Antibody recognition of a helical surface on a DUF1657 protein

The surface covered by this antibody Fv was a helical face of a DUF1657 domain-containing protein from Clostridia. Two alanines and a leucine lay there among lysines, acidic side chains and asparagines.

Target sequence: MSVGKQLHQTLASLRSAKTDMETYALSTEDKDAQKLYADCENQLENMINSFAGRVNYVEEQEPQYNVKKQMQENNQQKS

Starting Fv: VH: QVQLQESGPGLVKPSQTLSLTCSFSGFSSPFSGLYVGWIRQPSGKGLEWLAYIDSEDEKYYNPSLKSRLTISKDTSKNQVSLKITSVTAADTAVYFCARIWFGSFDYWGQGTLVTVSS VL: DIQMTQSTSSLSASVGDRVTITCRASQRIDHDLAWYQQKPGKAVKLLIYYADRLLSGVPSRFSGSGSGTDYTLTISSLQQEDFATYFCQQFDSTPWTFGQGTKLEIK

Predicted starting complex, target first:
């Protein structure tokens, strides 16, 4: 598995957690909990934006670099 | 990316019904779960909240206009609509739709101008 | 209904200035207040939620403060792109209401 694919999987997990915060907010009437979920969602958005920047950088480099890494991974057999 | 776009008639004659539509794209969660509101701004004036519709299709209206407003969702088209009956010149404004996020409006459309004139 | 008052309708400032915009509620609100930026031809942007929390992607020069009936938006070092109209909004109770706006203009 390429570095780009692993980073995309992590990015997807962060986005799923952000969506969970919205869902939790809809299932409660506790205002303190709502504030917590809002803050968590906002912090997750910051993390997503930062991480997406890294993913984009890696993908711009990846065509040439990814070929070399995949040849090394095929020789080692573990996926 | 979440995007909202208002669509409206531009020009409406007094006493007619104004119909507005907000189209949604780029959202990751089901459209039916979104909270959506309408806000208007007359030229050179402040913002006035009109209505919102929640994830259970419950509808909330500004009491000052309640008898003239109808908000609805069409989940098959990813659209929210607002109707205002019996319009007058006082209803001339830029109309915005916006997503509601913990009581705040975190994504807004660009707005659509509606003019009420003979 | 809760009325939101922004007593200053227009404010002149220069790039680099510290700017403070005020908003007063007609009754106590429990930090259920947001700040918005409006520019001609652009979508309105949420800046601050729950009175003092900075939304993701908003520059750190923006901050909010206040309690009870009195709230402020501060821009610590004004930038060219910050010349806009700023609105407060309460969401403590319906009808949700906005301040009349404060237009920040270049001096």
């Amino acid at each position: 598995m390429s570095v780009g694919k692993q980073l995309h999987q992590t990015l997807a997990s962060l986005r799923s957690a952000k969506t969970d915060m919205e869902t939790y907010a809809l299932s409660t009437e506790d205002k303190d909990a709502q504030k917590l979920y809002a803050d968590c969602e906002n912090q997750l958005e910051n993390m997503i934006n930062s991480f997406a920047g890294r993913v984009n950088y890696v993908e711009e480099q990846e065509p040439q670099y990814n070929v070399k890494k995949q040849m090394q991974e095929n020789n080692q057999q573990k996926s | 990316q979440v995007q909202l776009q208002e669509s409206g008639p531009g020009l409406v004659k007094p006493s007619q019904t104004l119909s507005l539509t907000c189209s949604f794209s780029g959202f990751s969660s089901p459209f039916s779960g979104l909270y959506v509101g309408w806000i208007r701004q007359p030229s050179g004036k402040g913002l006035e909240w009109l209505a919102y519709i929640d994830s259970e299709d419950e509808k909330y209206y500004n009491p000052s206009l309640k008898s003239r407003l109808t908000i609805s969702k069409d989940t098959s088209k990813n659209q929210v609509s607002l109707k205002i009956t019996s319009v007058t010149a006082a209803d001339t404004a830029v109309y915005f739709c916006a997503r509601i996020w913990f009581g705040s409006f975190d994504y807004w459309g660009q707005g659509t101008l509606v003019t009420v004139s003979s | 209904d809760i009325q939101m008052t922004q007593s200053t309708s227009s404010l002149s400032a220069s790039v680099g200035d510290r700017v403070t915009i005020t908003c007063r509620a007609s009754q106590r609100i429990d930090h259920d207040l947001a700040w918005y930026q409006q520019k001609p031809g652009k979508a309105v942007k949420l800046l601050i939620y729950y009175a003092d929390r900075l939304l993701s992607g908003v520059p750190s020069r923006f901050s909010g403060s206040g309690s009870g009936t009195d709230y402020t938006l501060t821009i610590s070092s004004l930038q060219q792109e910050d010349f806009a109209t700023y609105f407060c909004q309460q969401f403590d109770s319906t009808p949700w209401t906005f301040g009349q706006g404060t237009k920040l203009e270049i001096k």

Every structure and outcome described here reflects a computed view of the interface, and none was measured in a laboratory. Numbering is sequential along each chain. Antibody residues are marked heavy or light, and unmarked residues belong to the target. Each mutant was compared with its parent, the best design at that point.

The first mutation, heavy F102I, replaced a CDR-H3 ring that rested on Ala25 and Ala38. It was best thought of as neutral for predicted binding, and the parent was kept. The isoleucine lay against Gln34 and Ala38, while light Asp32 gained a salt bridge to Lys35. Another sizeable nonpolar side chain could apparently serve here.

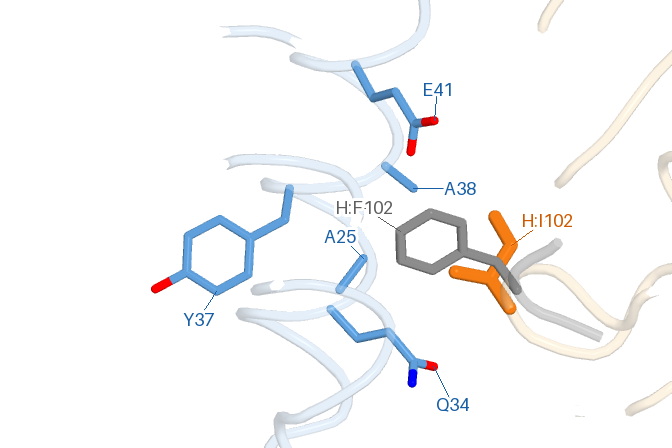
Heavy F102I, with the old side chain in gray, the new one in orange, and target residues including Ala25, Gln34 and Ala38 in blue. Dashes in these pictures mark polar contacts in a single prediction; the description keeps to bonds found in a majority of the models.

Heavy G33Y+R99Y+W101L altered a glycine that grazed Leu26, an arginine paired with Glu22, and a tryptophan that covered Ala38 and Glu41 and hydrogen-bonded to the latter. The mutant's predicted affinity decreased. It could not be placed reliably on the target, and no single mutation could be blamed.

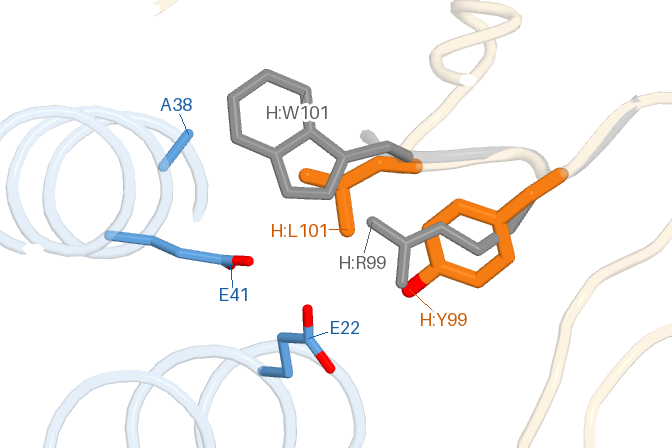
Heavy R99Y and W101L, laid onto the parent's pose beside Glu22, Ala38 and Glu41.

Heavy G33Q+W101Q was combined with light S56R, which replaced a CDR-L2 serine that touched Glu45 and hydrogen-bonded to Asn42 and Asn46. Under these mutations, computed affinity went down. The binding geometry was uncertain, and losing either the tryptophan's broad ring or the serine's close fit may have contributed.

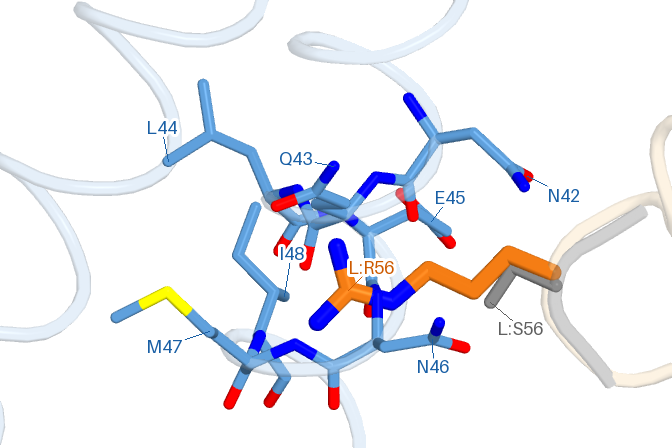
Light S56R, laid onto the parent's pose near Asn42, Glu45 and Asn46.

Light Y49Q changed a framework tyrosine that lay across Ala38 and Asn42 and hydrogen-bonded to Asp39 and Asn42. The mutation was expected to leave the antibody binding less tightly. No dependable pose emerged. Glutamine can form hydrogen bonds, but probably could not match the ring's reach and packing.

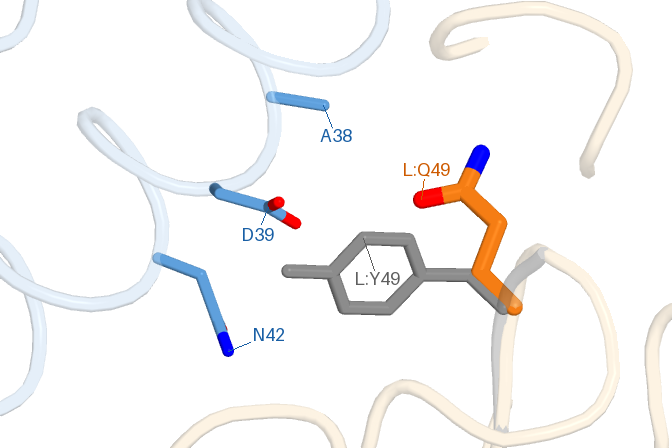
Light Y49Q, superimposed on the parent's pose with Ala38, Asp39 and Asn42.

Light L55S replaced a CDR-L2 leucine that only brushed Asn42. Once it was made, the antibody was predicted to grip more loosely than the parent, with no settled orientation. So slight a contact did not explain the loss; the leucine may have supported its loop.

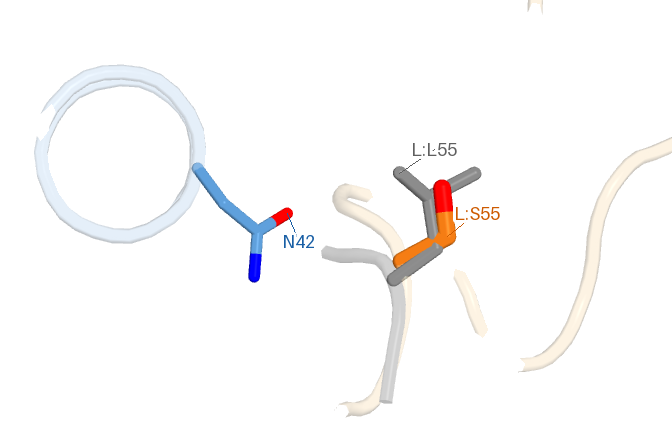
Light L55S beside Asn42.

Light S56E returned to the serine that met Asn42, Glu45 and Asn46. This mutant's modelled binding was weaker than the parent's. Its contacts could not be established, but a longer, acidic side chain could have crowded the helix or been repelled by Glu45.

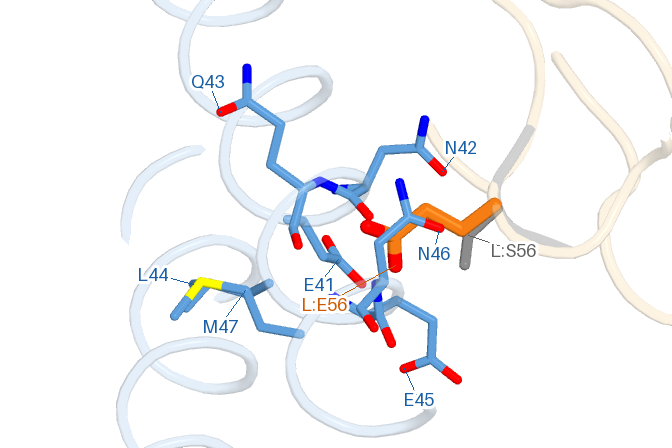
Light S56E, laid onto the parent's pose near Asn42, Glu45 and Asn46.

Light D32G removed a CDR-L1 carboxylate that formed a salt bridge with Lys31. It amounted to a downgrade in predicted binding. The pose was uncertain, though the loss of that charge pair was a likely cause, perhaps along with added loop flexibility.

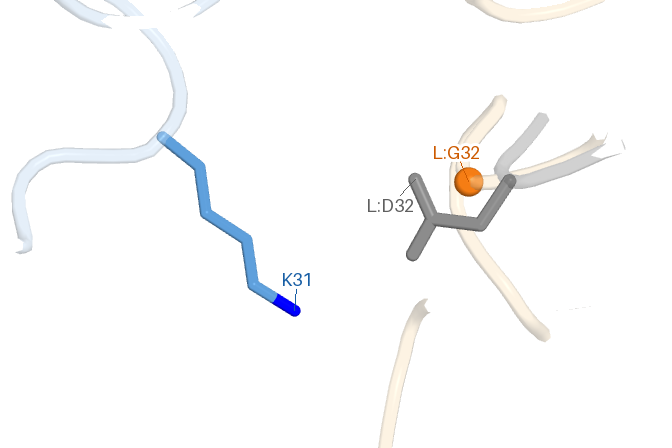
Light D32G beside Lys31.

Heavy S55H changed a CDR-H2 serine that had no consistent contact with the target. The mutant's predicted affinity increased, and it became the parent. The histidine settled against Leu26, which heavy Tyr35 also touched. Its ring apparently spanned a gap that serine was too short to cross.

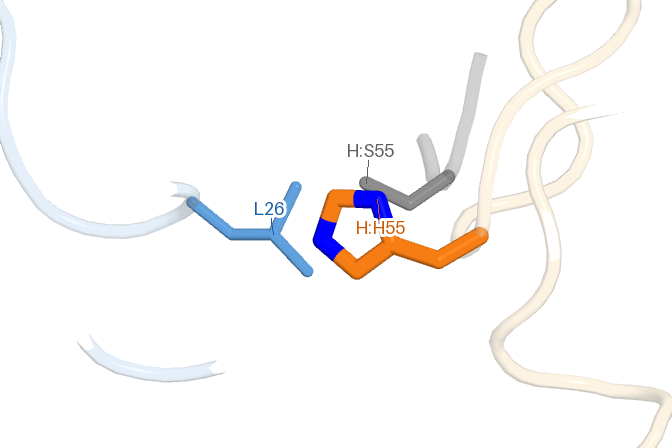
Heavy S55H beside Leu26.

Light R53K exchanged a CDR-L2 arginine that both leaned on Asp39 and formed a salt bridge with it. Under this mutation, computed affinity went down. The lysine scarcely reached Asp39, and light Tyr49 lost its hydrogen bond to the same residue. Positive charge alone seemed insufficient without arginine's longer reach and flat guanidinium group.

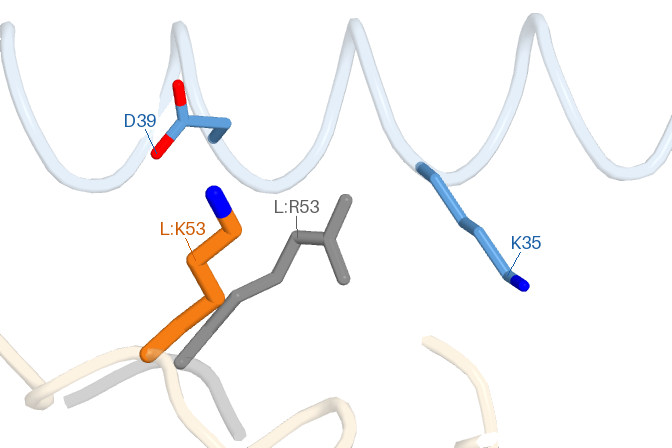
Light R53K with Lys35 and Asp39.

Heavy Y35F+F102L and light Y50N together altered three aromatic residues. In this parent, heavy Tyr35 touched Leu26, light Tyr50 lay along Lys35, and heavy Phe102 met Ala25, Gln34, Tyr37 and Ala38. The combination was expected to leave the antibody binding far less tightly. No reliable complex was obtained. Reduced aromatic packing was a plausible cause, but the three effects could not be separated.

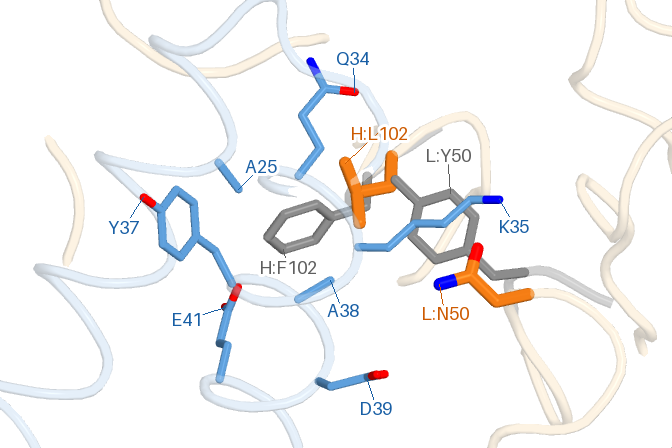
Heavy F102L and light Y50N among Ala25, Gln34, Lys35, Tyr37 and Ala38.

Light L54Y replaced a CDR-L2 leucine whose contact was a backbone hydrogen bond to Asn42. With tyrosine in place, the predicted grip was far looser than the parent's, and the pose was undefined. The contacts offered no explanation, although the bulky ring may have disturbed the loop.

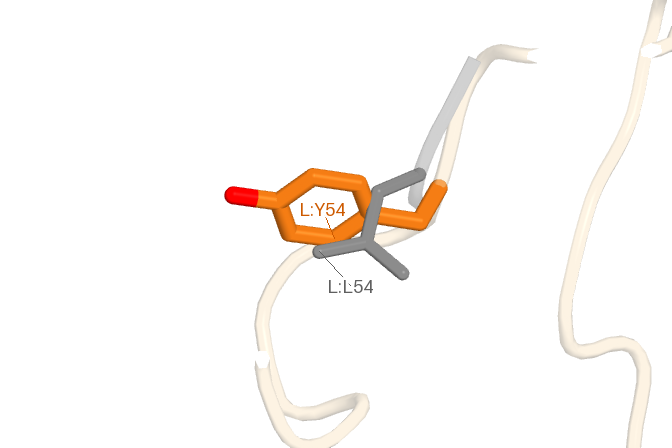
Light L54Y, laid onto the parent's pose, with no target residue close enough to be drawn.

Heavy F102D put a carboxylate where the ring had met Ala25, Gln34, Tyr37 and Ala38. This mutant's modelled binding was far weaker than the parent's. It had no trustworthy pose, but aspartate would probably have sacrificed packing while burying a negative charge near Glu41.

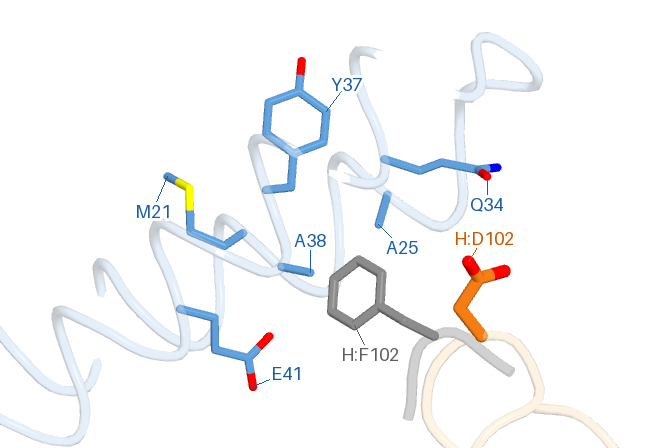
Heavy F102D, superimposed on the parent's pose among Ala25, Tyr37, Ala38 and Glu41.

Heavy W101R+F102H, together with light Y50E, replaced both CDR-H3 rings over Ala38 and the tyrosine against Lys35. The set amounted to a large downgrade in predicted binding. Its contacts were unresolved. Charged and polar groups may have been poor substitutes for broad packing surfaces, though none was tested alone.

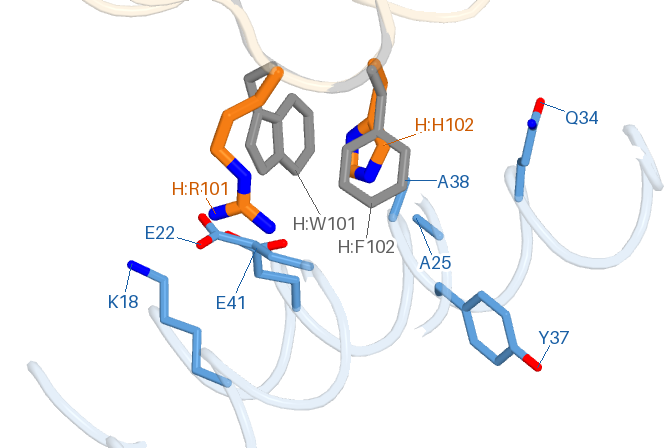
Heavy W101R and F102H, laid onto the parent's pose near Ala25, Tyr37, Ala38 and Glu41.

Heavy F102S exchanged the ring between Ala25 and Ala38 for a small, uncharged side chain. The mutant's predicted affinity decreased. No clear binding arrangement emerged, and serine presumably left much of the ring's space unfilled.

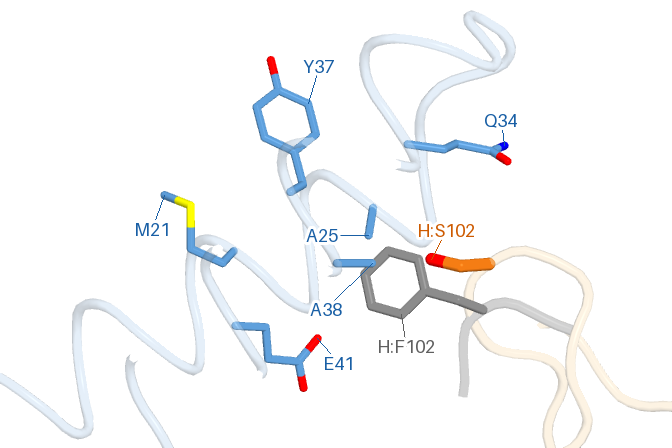
Heavy F102S, superimposed on the parent's pose among Ala25, Gln34, Tyr37 and Ala38.

Heavy F102Y added a hydroxyl to the same ring, which touched Ala25, Gln34, Tyr37 and Ala38. Under this mutation, computed affinity went up, and the mutant became the parent, retaining heavy S55H. Tyrosine kept those contacts and also reached Glu41, to which it hydrogen-bonded. A polar group seemed useful here when carried on a ring that preserved the packing.

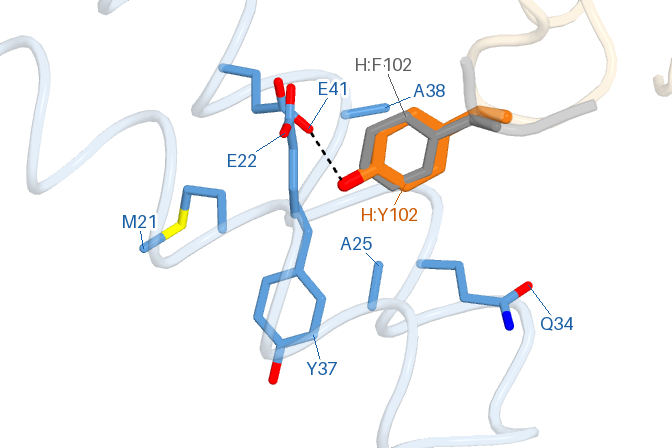
Heavy F102Y among Ala25, Gln34, Tyr37, Ala38 and Glu41.

Heavy S28Q, in CDR-H1, was combined with light H31D+L54V, in CDR-L1 and CDR-L2. Neither the serine nor the histidine had a persistent target contact, while the leucine's backbone bonded to Asn42. The combination was expected to leave the antibody binding more tightly, and all three mutations were carried forward. Heavy Gln28 lay against Arg15, light Asp31 grazed Lys35, and light Val54 kept the backbone bond. Heavy Tyr102 also gained a hydrogen bond to the backbone of Met21. Added packing and an acid near a lysine may both have helped, but the credit could not be divided.

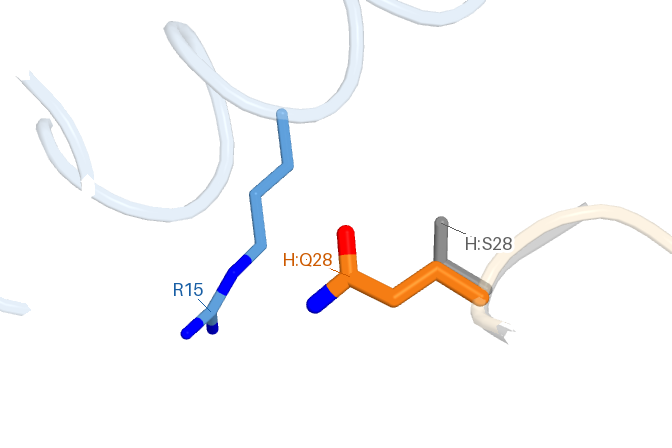
Heavy S28Q beside Arg15.

Heavy Q28Y replaced the glutamine that now rested on Arg15. Once it was made, the antibody was predicted to grip about as tightly as the parent, which was retained. Tyrosine also lay against Arg15, suggesting that a ring offered no advantage there.

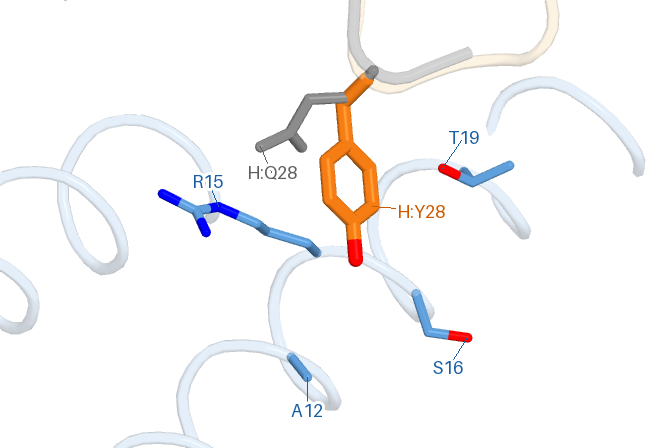
Heavy Q28Y with Ala12, Arg15, Ser16 and Thr19.

The best design overall carried heavy S28Q+S55H+F102Y and light H31D+L54V. Its predicted binding was far better than that of the starting Fv, and its interface was modelled with moderate confidence.

Final Fv: VH: QVQLQESGPGLVKPSQTLSLTCSFSGFQSPFSGLYVGWIRQPSGKGLEWLAYIDHEDEKYYNPSLKSRLTISKDTSKNQVSLKITSVTAADTAVYFCARIWYGSFDYWGQGTLVTVSS VL: DIQMTQSTSSLSASVGDRVTITCRASQRIDDDLAWYQQKPGKAVKLLIYYADRVLSGVPSRFSGSGSGTDYTLTISSLQQEDFATYFCQQFDSTPWTFGQGTKLEIK

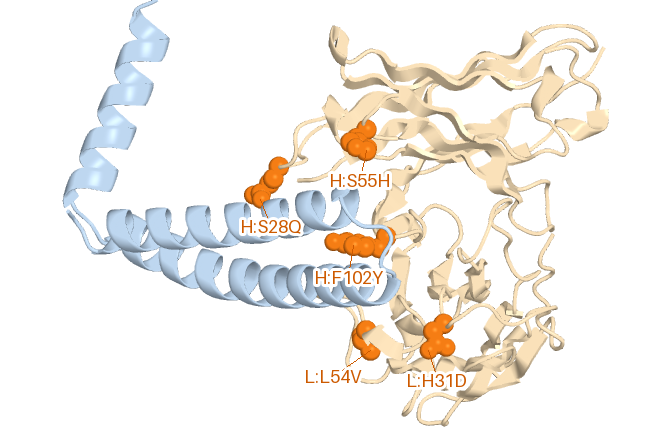
The final complex, with the target in pale blue, the antibody in pale orange, and side chains that differ from the start as orange spheres.

At the center of this surface, the predictions favored large rings with suitably placed polar atoms: heavy Trp101 and heavy Tyr102 covered Ala38 and bonded to Glu41, while light Tyr49 bonded to Asp39 and Asn42. Around them, they favored arginine at light 53 for Asp39, aspartate at light 32 for Lys31, a small serine at light 56 for Asn46, and histidine at heavy 55 for Leu26. Either glutamine or tyrosine suited heavy 28. Heavy Tyr35 and light Tyr50 supplied further packing, but were changed only in combinations, as was heavy Trp101. The value of heavy Arg99 was less clear, since it ended near the like charge of Lys18 without its original salt bridge.

The predictions disfavored small polar or acidic residues at heavy 102, glutamate at light 56, and even the conservative lysine at light 53. They also favored keeping light 54 and 55 aliphatic, although those side chains made little or no contact with the target.